# Nanobody mutants against a Streptomycetaceae anti-sigma factor antagonist

The target was an anti-sigma factor antagonist from Streptomycetaceae.

Target sequence: MPFPQLTVHRHDRRNRVLITLAGEIDLESAPLVSISLERCRHDGIRIVDVDLTSVTFCDCSGLNVFLDAAQKTTAAGGTLRLHHPPPTLGRLLDLTGCGFLLLGPPPGHLAPPIGDVPAPTAESPPHRPVPLDSILSGDTR

Starting nanobody, numbered sequentially along the chain: QVQLVESGGGLVQVGGSLRLSCVVSGSIEDDNIMGWYRQAPGKRREMVADIETDGNSYYAGSVKGRFTISRDNAKKTSYLQMNNVKPEDTGVYYCRLFEDKMYWGQGTQVTVSS

In silico complex, binder last:
């Protein structure tokens, strides 16, 4: 394999960080994500954004890492937010009802609890509408 | 409202060069992250390069050494210089700006012909 299964890039901006992930997040690669996010907390970063645009797969191992990191970041007085989750993670967020913890408030109003979600919103597509249109089929304006 | 407009895409021969530009309009923070992503048919959008306000840049392994990202902060513009292009560089190239959320351009097609 010419490339690693998962790559991580960190971009610091004052007390904020953007973590860009590319590849697959599973049982074998999830520790790399966990270590990267723990380092941000150790460094005193309060606002953590995770870009998942280039992530092609994320299972429960990845979800648990993000939930644990979000809990720890919130306990330290900060925020953690995921951007552009892949379809596999989007489905897990829908099934577990954890989206509000990781994606931030939905645009306009809070999404209803998981359990009776309307079929037209079952897809959380990997591509989002461009921010310019401000039409919120996702969480952007 | 923040808008991103890409230009410079088109047809380029294998081994050739192409320069993409992205102009940001609207009110943006001084400290932000600009980048270029690309999407081949049937694939997710993948990172190509990111650049911080101070010029620090990061590249996908597949383009390192061939592509150079740069920015002009006064013009709110990022550039992607693509050298020694390969067929696998074919795709739609999207400009991205991140400050408090992700902003994306409409994309510009780059096609590498053999």
């Amino acid at each position: 394999m010419p490339f690693p299964q998962l790559t991580v890039h960190r971009h610091d901006r004052r007390n904020r960080v953007l973590i860009t992930l590319a590849g697959e997040i599973d049982l074998e690669s999830a520790p790399l994500v966990s270590i990267s996010l723990e380092r941000c907390r150790h460094d005193g970063i309060r606002i953590v954004d995770v870009d998942l645009t280039s992530v092609t797969f994320c299972d429960c191992s990845g979800l648990n890492v993000f939930l644990d990191a979000a809990q720890k970041t919130t306990a330290a007085g900060g925020t953690l937010r995921l951007h552009h989750p892949p379809p596999t993670l989007g489905r897990l967020l829908d099934l577990t009802g954890c989206g509000f913890l990781l994606l931030g408030p939905p645009p306009g109003h809070l999404a209803p609890p998981i359990g009776d979600v309307p079929a037209p919103t079952a897809e959380s597509p990997p591509h989002r509408p461009v921010p310019l249109d401000s039409i919120l089929s996702g969480d952007t304006r | 409202q923040v808008q991103l407009v890409e230009s410079g895409g088109g047809l380029v021969q294998v081994g050739g060069s192409l320069r993409l530009s992205c102009v940001v309009s609207g009110s943006i923070e001084d400290d932000n992250i600009m980048g270029w992503y690309r999407q081949a048919p049937g694939k997710r959008r993948e990172m190509v390069a990111d650049i911080e306000t101070d010029g620090n840049s990061y590249y996908a392994g597949s383009v390192k050494g061939r592509f150079t990202i740069s920015r002009d902060n006064a013009k709110k513009t990022s550039y992607l210089q693509m050298n020694n292009v390969k067929p696998e560089d074919t795709g739609v190239y999207y400009c991205r700006l991140f400050e408090d959320k992700m902003y994306w351009g409409q994309g510009t097609q780059v096609t590498v012909s053999s």

All structures and binding outcomes described here were computed predictions, and none was measured.

## 1. Glu52→Asn

Glu52→Asn, in the binder's CDR2, was predicted to strengthen binding to the target. Glu52 had hydrogen-bonded to target His11, which the shorter asparagine only grazed. Nearby, binder Asp50 and Tyr58 shifted their packing from target His11 to His9, and Asp50 gained a hydrogen bond to His9. The shorter side chain may have let CDR2 settle better against the two histidines. This mutant became the working design.

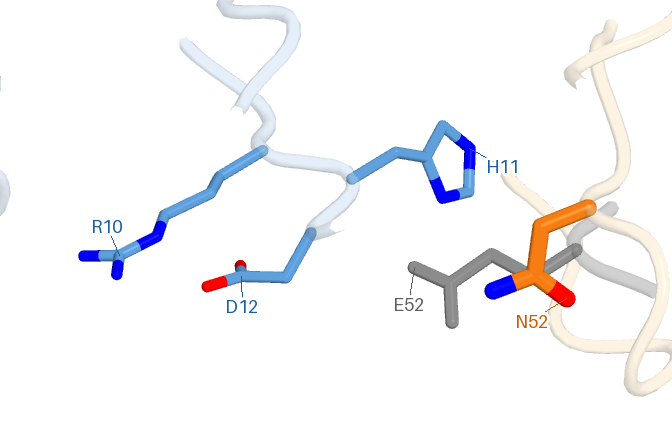
Glu52→Asn beside target Arg10, His11 and Asp12, with the old side chain in gray, the new one in orange and target residues in blue. These views use one predicted model apiece and draw its polar contacts as dashes; the description keeps to bonds found in a majority of the models.

## 2. Ile33→Tyr

When Ile33→Tyr was introduced in CDR1, the modelled complex was much weaker than that of the working design. Tyrosine kept the isoleucine's contacts with target His11, Arg13 and Leu18 and added hydrogen bonds to the backbone of the first two. Binder Asp31 gained a salt bridge to target Arg14, but binder Asp50 lost its hold on target His9. The bulky ring may have fitted only at its neighbors' expense, and Ile33 was kept.

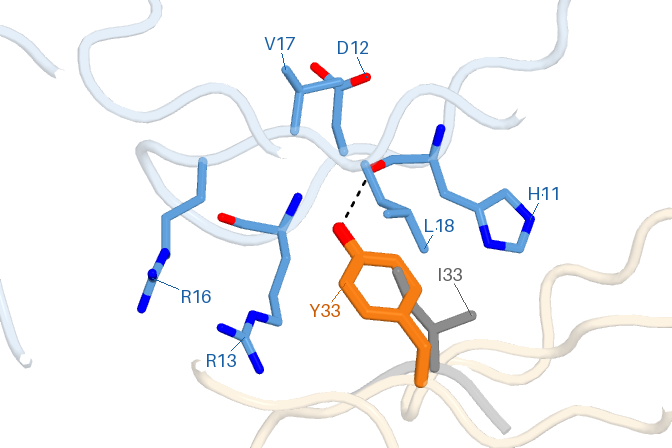
Ile33→Tyr with target His11, Arg13 and Leu18.

## 3. Phe98→Trp

With Phe98→Trp in CDR3, predicted binding went down. Phe98 had rested against target Leu18 and Asp49, and the larger indole also reached Arg13, Arg16 and Val17. Binder Asp100 formed salt bridges with both of those arginines, while binder Ile33 lost contact with target Arg13. Crowding is a possible cause, though the contacts alone did not explain the decline. The replacement was dropped.

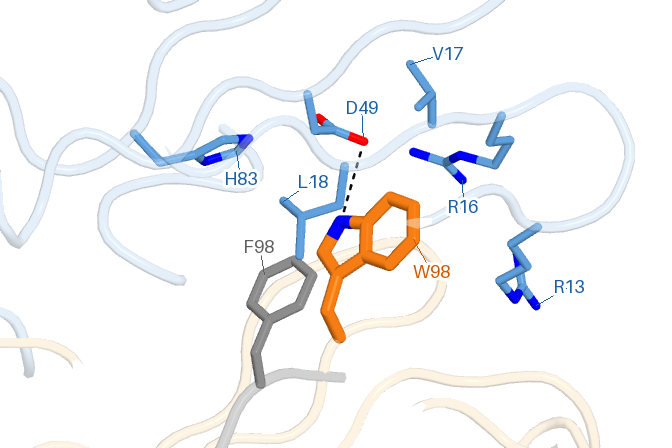
Phe98→Trp among target Arg13, Arg16, Val17, Leu18 and Asp49.

## 4. Asp31→Tyr + Phe98→Leu

Engineered into the working design, Asp31→Tyr + Phe98→Leu greatly loosened predicted binding. In CDR1, Asp31 had lain against target Arg13 and made a backbone hydrogen bond to it, while Phe98 had covered target Leu18 and Asp49. The mutant could not be placed reliably on the target, so its contacts were unknown. Losing either the negative charge near an arginine or the aromatic ring could have been responsible. Neither replacement was kept.

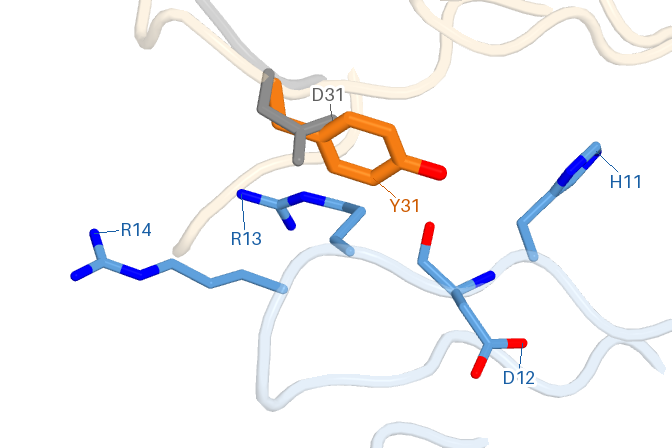
Asp31→Tyr laid onto the earlier design's pose, near target His11, Asp12, Arg13 and Arg14.

## 5. Glu29→Asp + Asn52→Asp

Once Glu29→Asp + Asn52→Asp was made, the nanobody was expected to bind the target better. In CDR1, Asp29 gave up the glutamate's salt bridge to target Arg13 and found no lasting partner. In CDR2, Asp52 pressed against target His11 and hydrogen-bonded to it, and binder Asp50 regained its packing on that histidine. Aspartate plausibly combined asparagine's short reach with a stronger hydrogen-bond acceptor, although neither replacement was tested alone. Both were carried into the new working design.

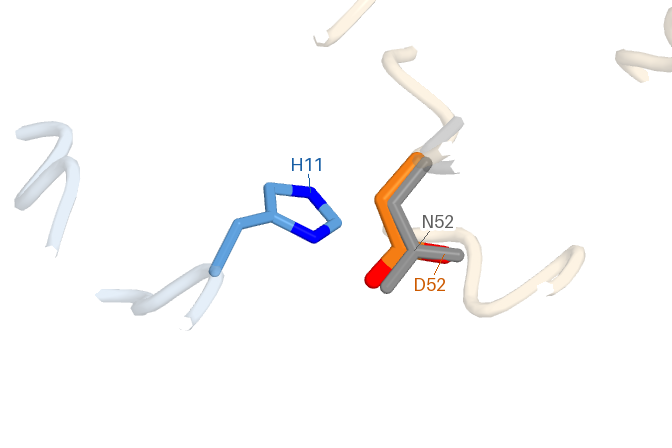
Asn52→Asp beside target His11.

## 6. Ile51→His + Met102→Arg

Ile51→His + Met102→Arg sharply weakened predicted binding. Ile51 in CDR2 had only brushed target His11, whereas Met102 in CDR3 had lain across target Asp51, His83 and His84. No dependable arrangement of the complex emerged. Arginine may have put a second positive charge too near binder Arg96, already paired with target Asp51, or histidine may have disturbed the nanobody's own packing. The pair was discarded.

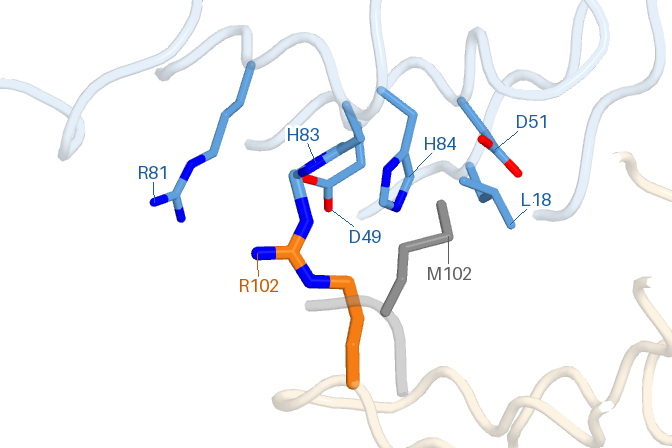
Met102→Arg with target Asp49, Asp51, Arg81, His83 and His84.

## 7. Asp31→Ala + Phe98→Trp

When Asp31→Ala + Phe98→Trp was introduced, the computed complex was far weaker. Alanine preserved the contacts with target Arg13 but lacked the salt bridge that Asp31 made to target Arg14 in the working design. Binder Asp29 took over that pairing. Trp98 again spread toward target Arg13 and Arg16, this time also hydrogen-bonding to target Asp49, while binder Ile33 came away from target Arg13 and Leu18. This suggested competition between the indole and Ile33, though the alanine may have contributed. Neither replacement went forward.

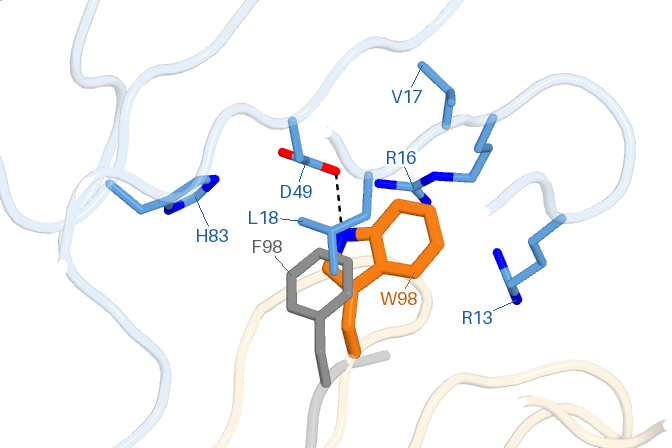
Phe98→Trp near target Arg13, Arg16, Leu18 and Asp49.

## 8. Phe98→Ile

With Phe98→Ile, predicted binding fell steeply. The ring that had met target Leu18 and Asp49 was gone, and the nanobody's position on the target became uncertain. A smaller, β-branched side chain probably could not reproduce that flat contact, suggesting that hydrophobicity alone was not enough here. Phe98 stayed.

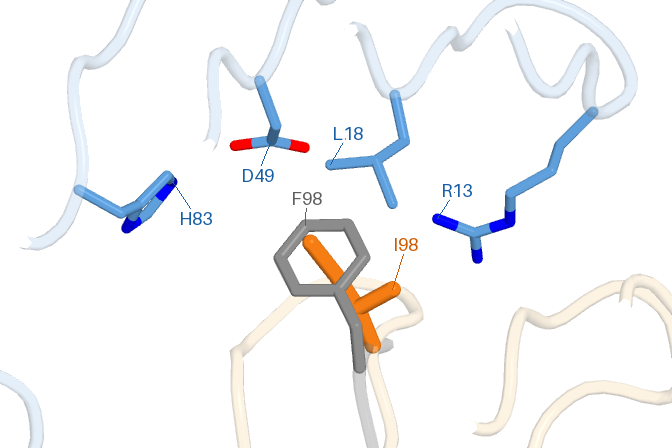
Phe98→Ile with target Arg13, Leu18, Asp49 and His83.

## 9. Tyr58→Gln

Built into CDR2 of the working design, Tyr58→Gln loosened modelled binding. Glutamine still touched target His9, as tyrosine had, and added packing on target His11 and hydrogen bonds to His11 and the Arg10 backbone. However, binder Asp50 lost its contacts with target His9, and binder Met102 left target His84. New bonds from a flexible side chain apparently did not repay those losses, and the mutant was set aside.

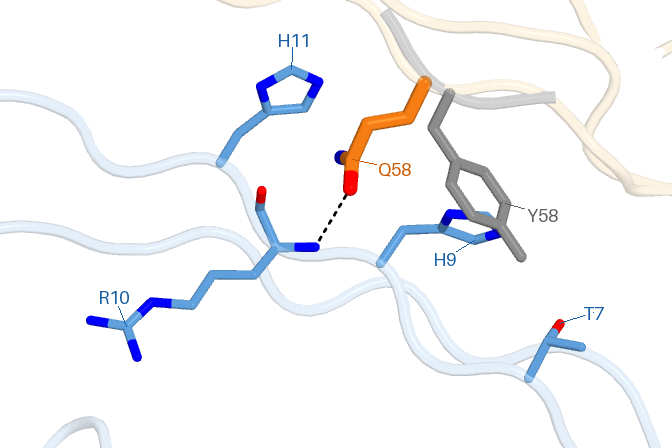
Tyr58→Gln beside target Thr7, His9, Arg10 and His11.

## 10. Ile33→Tyr + Met102→Leu

With Ile33→Tyr + Met102→Leu in place, the nanobody was predicted to bind much worse. Leu102 touched the same target residues as methionine, and Tyr33 kept the isoleucine's partners while bonding to the backbone of target His11. Binder Arg44 lost its hydrogen bond to the backbone of target Leu52, and binder Asp50 no longer lay against target His9. Tyrosine was the likelier cause, given its result alone in mutant 2, but leucine's own effect remained unknown. Both were dropped.

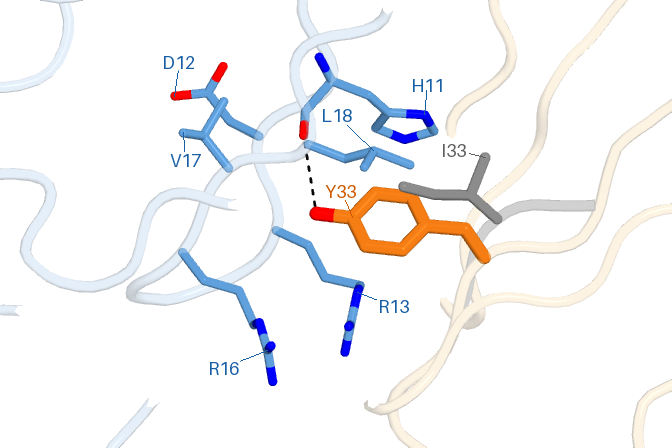
Ile33→Tyr among target His11, Arg13, Arg16 and Leu18.

## 11. Asn56→Ser + Phe98→Tyr

Asn56→Ser + Phe98→Tyr greatly weakened computed binding. Asn56 in CDR2 had only skimmed target His11, and serine made no consistent contact. Tyr98 retained the phenylalanine's packing, reached target Arg16 and hydrogen-bonded to target Asp49. CDR1 gained bonds to target Arg14, but binder Asp50 separated from target His9 and binder Asp52 lost its packing on target His11. The added hydroxyl may have tilted the binder away from the histidines, although the two replacements were not tested separately. The working design was unchanged.

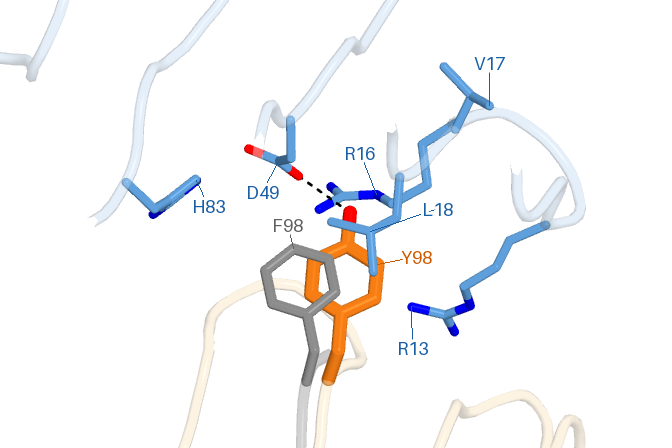
Phe98→Tyr with target Arg16, Leu18 and Asp49.

## 12. Tyr58→Leu

When Tyr58→Leu was introduced, the predicted complex was far weaker. Leucine touched target His11 as well as the tyrosine's partner, His9, but binder Asp50 lost its hydrogen bonds to both histidines and its packing on His9. Together with the glutamine result, this suggested that Tyr58 helped hold Asp50 and the histidines in register. The tyrosine was retained.

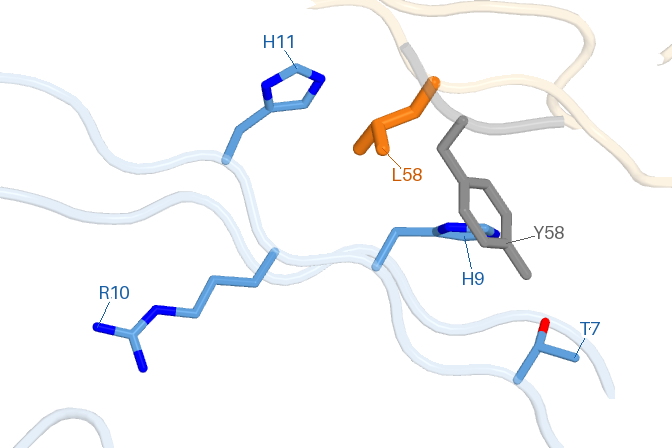
Tyr58→Leu beside target His9 and His11.

## 13. Ile33→Leu + Tyr58→Phe

With Ile33→Leu + Tyr58→Phe, modelled binding dropped sharply. Leu33 kept target His11 but no longer reached Arg13 or Leu18. Phe58 still lay against target His9, yet binder Asp50 lost that histidine and binder Asp52 lost its hydrogen bond to target His11. Isoleucine's branching, tyrosine's hydroxyl or both may have mattered, conservative as the replacements were. Neither was adopted.

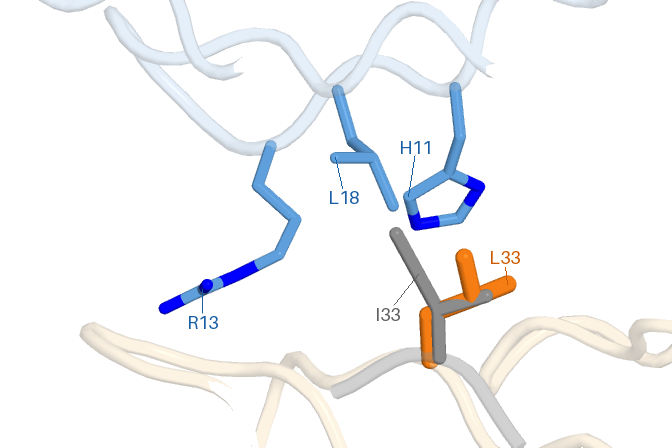
Ile33→Leu with target His11, Arg13 and Leu18.

## 14. Ile33→Tyr + Glu99→Gln

Added to the working design, Ile33→Tyr + Glu99→Gln severely loosened predicted binding. Tyr33 covered the same target residues as isoleucine. In CDR3, Gln99 lost the backbone hydrogen bond from Glu99 to target Arg13 and only grazed target Arg16. Binder Asp31 also lost its backbone bond to Arg13, and binder Arg44 lost its bonds to the backbone of target Leu52 and His84. Gains elsewhere, including salt bridges from binder Asp31 to target Arg16 and binder Asp54 to target Arg13, apparently did not compensate. Tyrosine was again a plausible cause, leaving glutamine's share unresolved, and the pair was dropped.

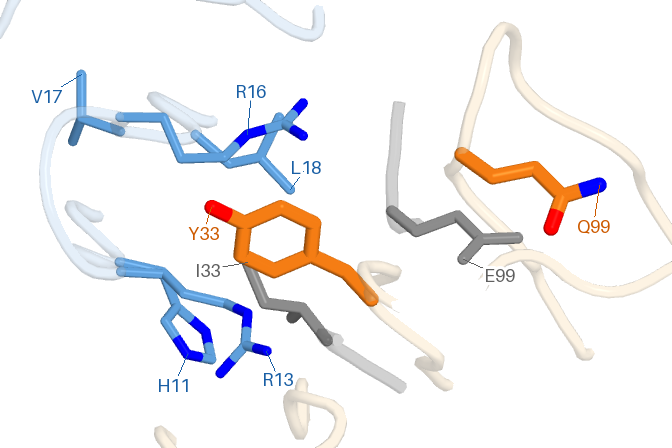
Ile33→Tyr + Glu99→Gln near target His11, Arg13, Arg16 and Leu18.

## 15. Asp100→Glu

Once Asp100→Glu was made in CDR3, the nanobody was expected to bind about equally well. Asp100 had scarcely reached target Arg16 and His83, whereas the longer glutamate formed a salt bridge with Arg16. Binder Tyr58 also picked up contact with target His11. The bridge may have repaid little more than the cost of desolvating and ordering its side chains. Asp100 was kept.

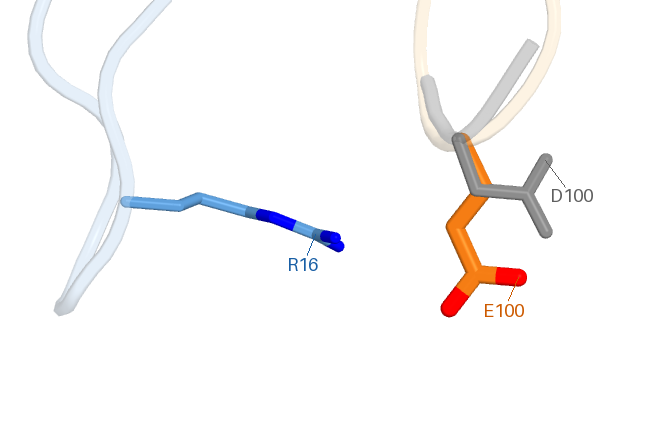
Asp100→Glu beside target Arg16.

## The final design

The best design was mutant 5, which carried Glu29→Asp + Glu52→Asp relative to the start. It was predicted to bind far better than the starting nanobody, and its interface was modelled with confidence.

Final sequence: QVQLVESGGGLVQVGGSLRLSCVVSGSIDDDNIMGWYRQAPGKRREMVADIDTDGNSYYAGSVKGRFTISRDNAKKTSYLQMNNVKPEDTGVYYCRLFEDKMYWGQGTQVTVSS

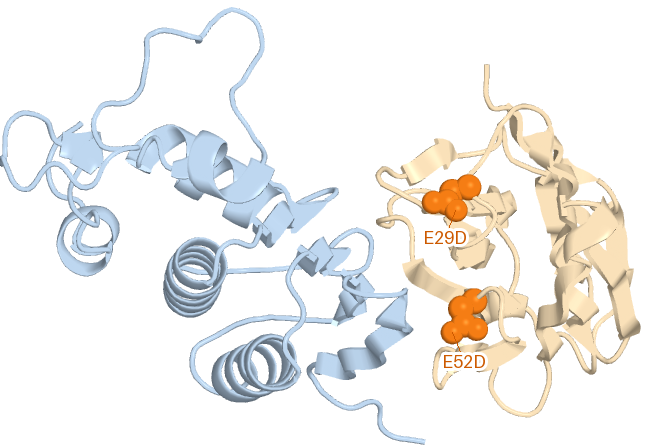
The whole final complex, with the target in pale blue, the binder in pale orange and the side chains that differ from the start as orange spheres.

## What this target wants from a binder

In the predictions, the binder's framework supplied much of the interface. Arg44 hydrogen-bonded to the backbone of target Leu52, Thr53, Val55 and His84, Met47 met target His9 and Ser54, and Trp104 lay on target Thr53 and His84. Binder Tyr37, with Arg96 and Met102 of CDR3, surrounded target Asp51. Of these binder residues only Met102 was varied, and never alone.

The predictions favored short acidic side chains at binder positions 50 and 52, facing target His9 and His11, with tyrosine at 58. Around target Leu18 they favored binder Ile33 and Phe98, alongside an Asp31 that engaged target Arg13 and Arg14. Binder position 100 accepted either acid.

They disfavored tyrosine at 33, tryptophan or isoleucine at 98, and glutamine or leucine at 58. Leucine or tyrosine at 98, leucine at 33 and phenylalanine at 58 also fared poorly, but were seen only in double mutants. Extra contacts were a poor guide: every mutant that eroded the link between binder Asp50 and target His9 was predicted to bind worse, whatever it gained elsewhere.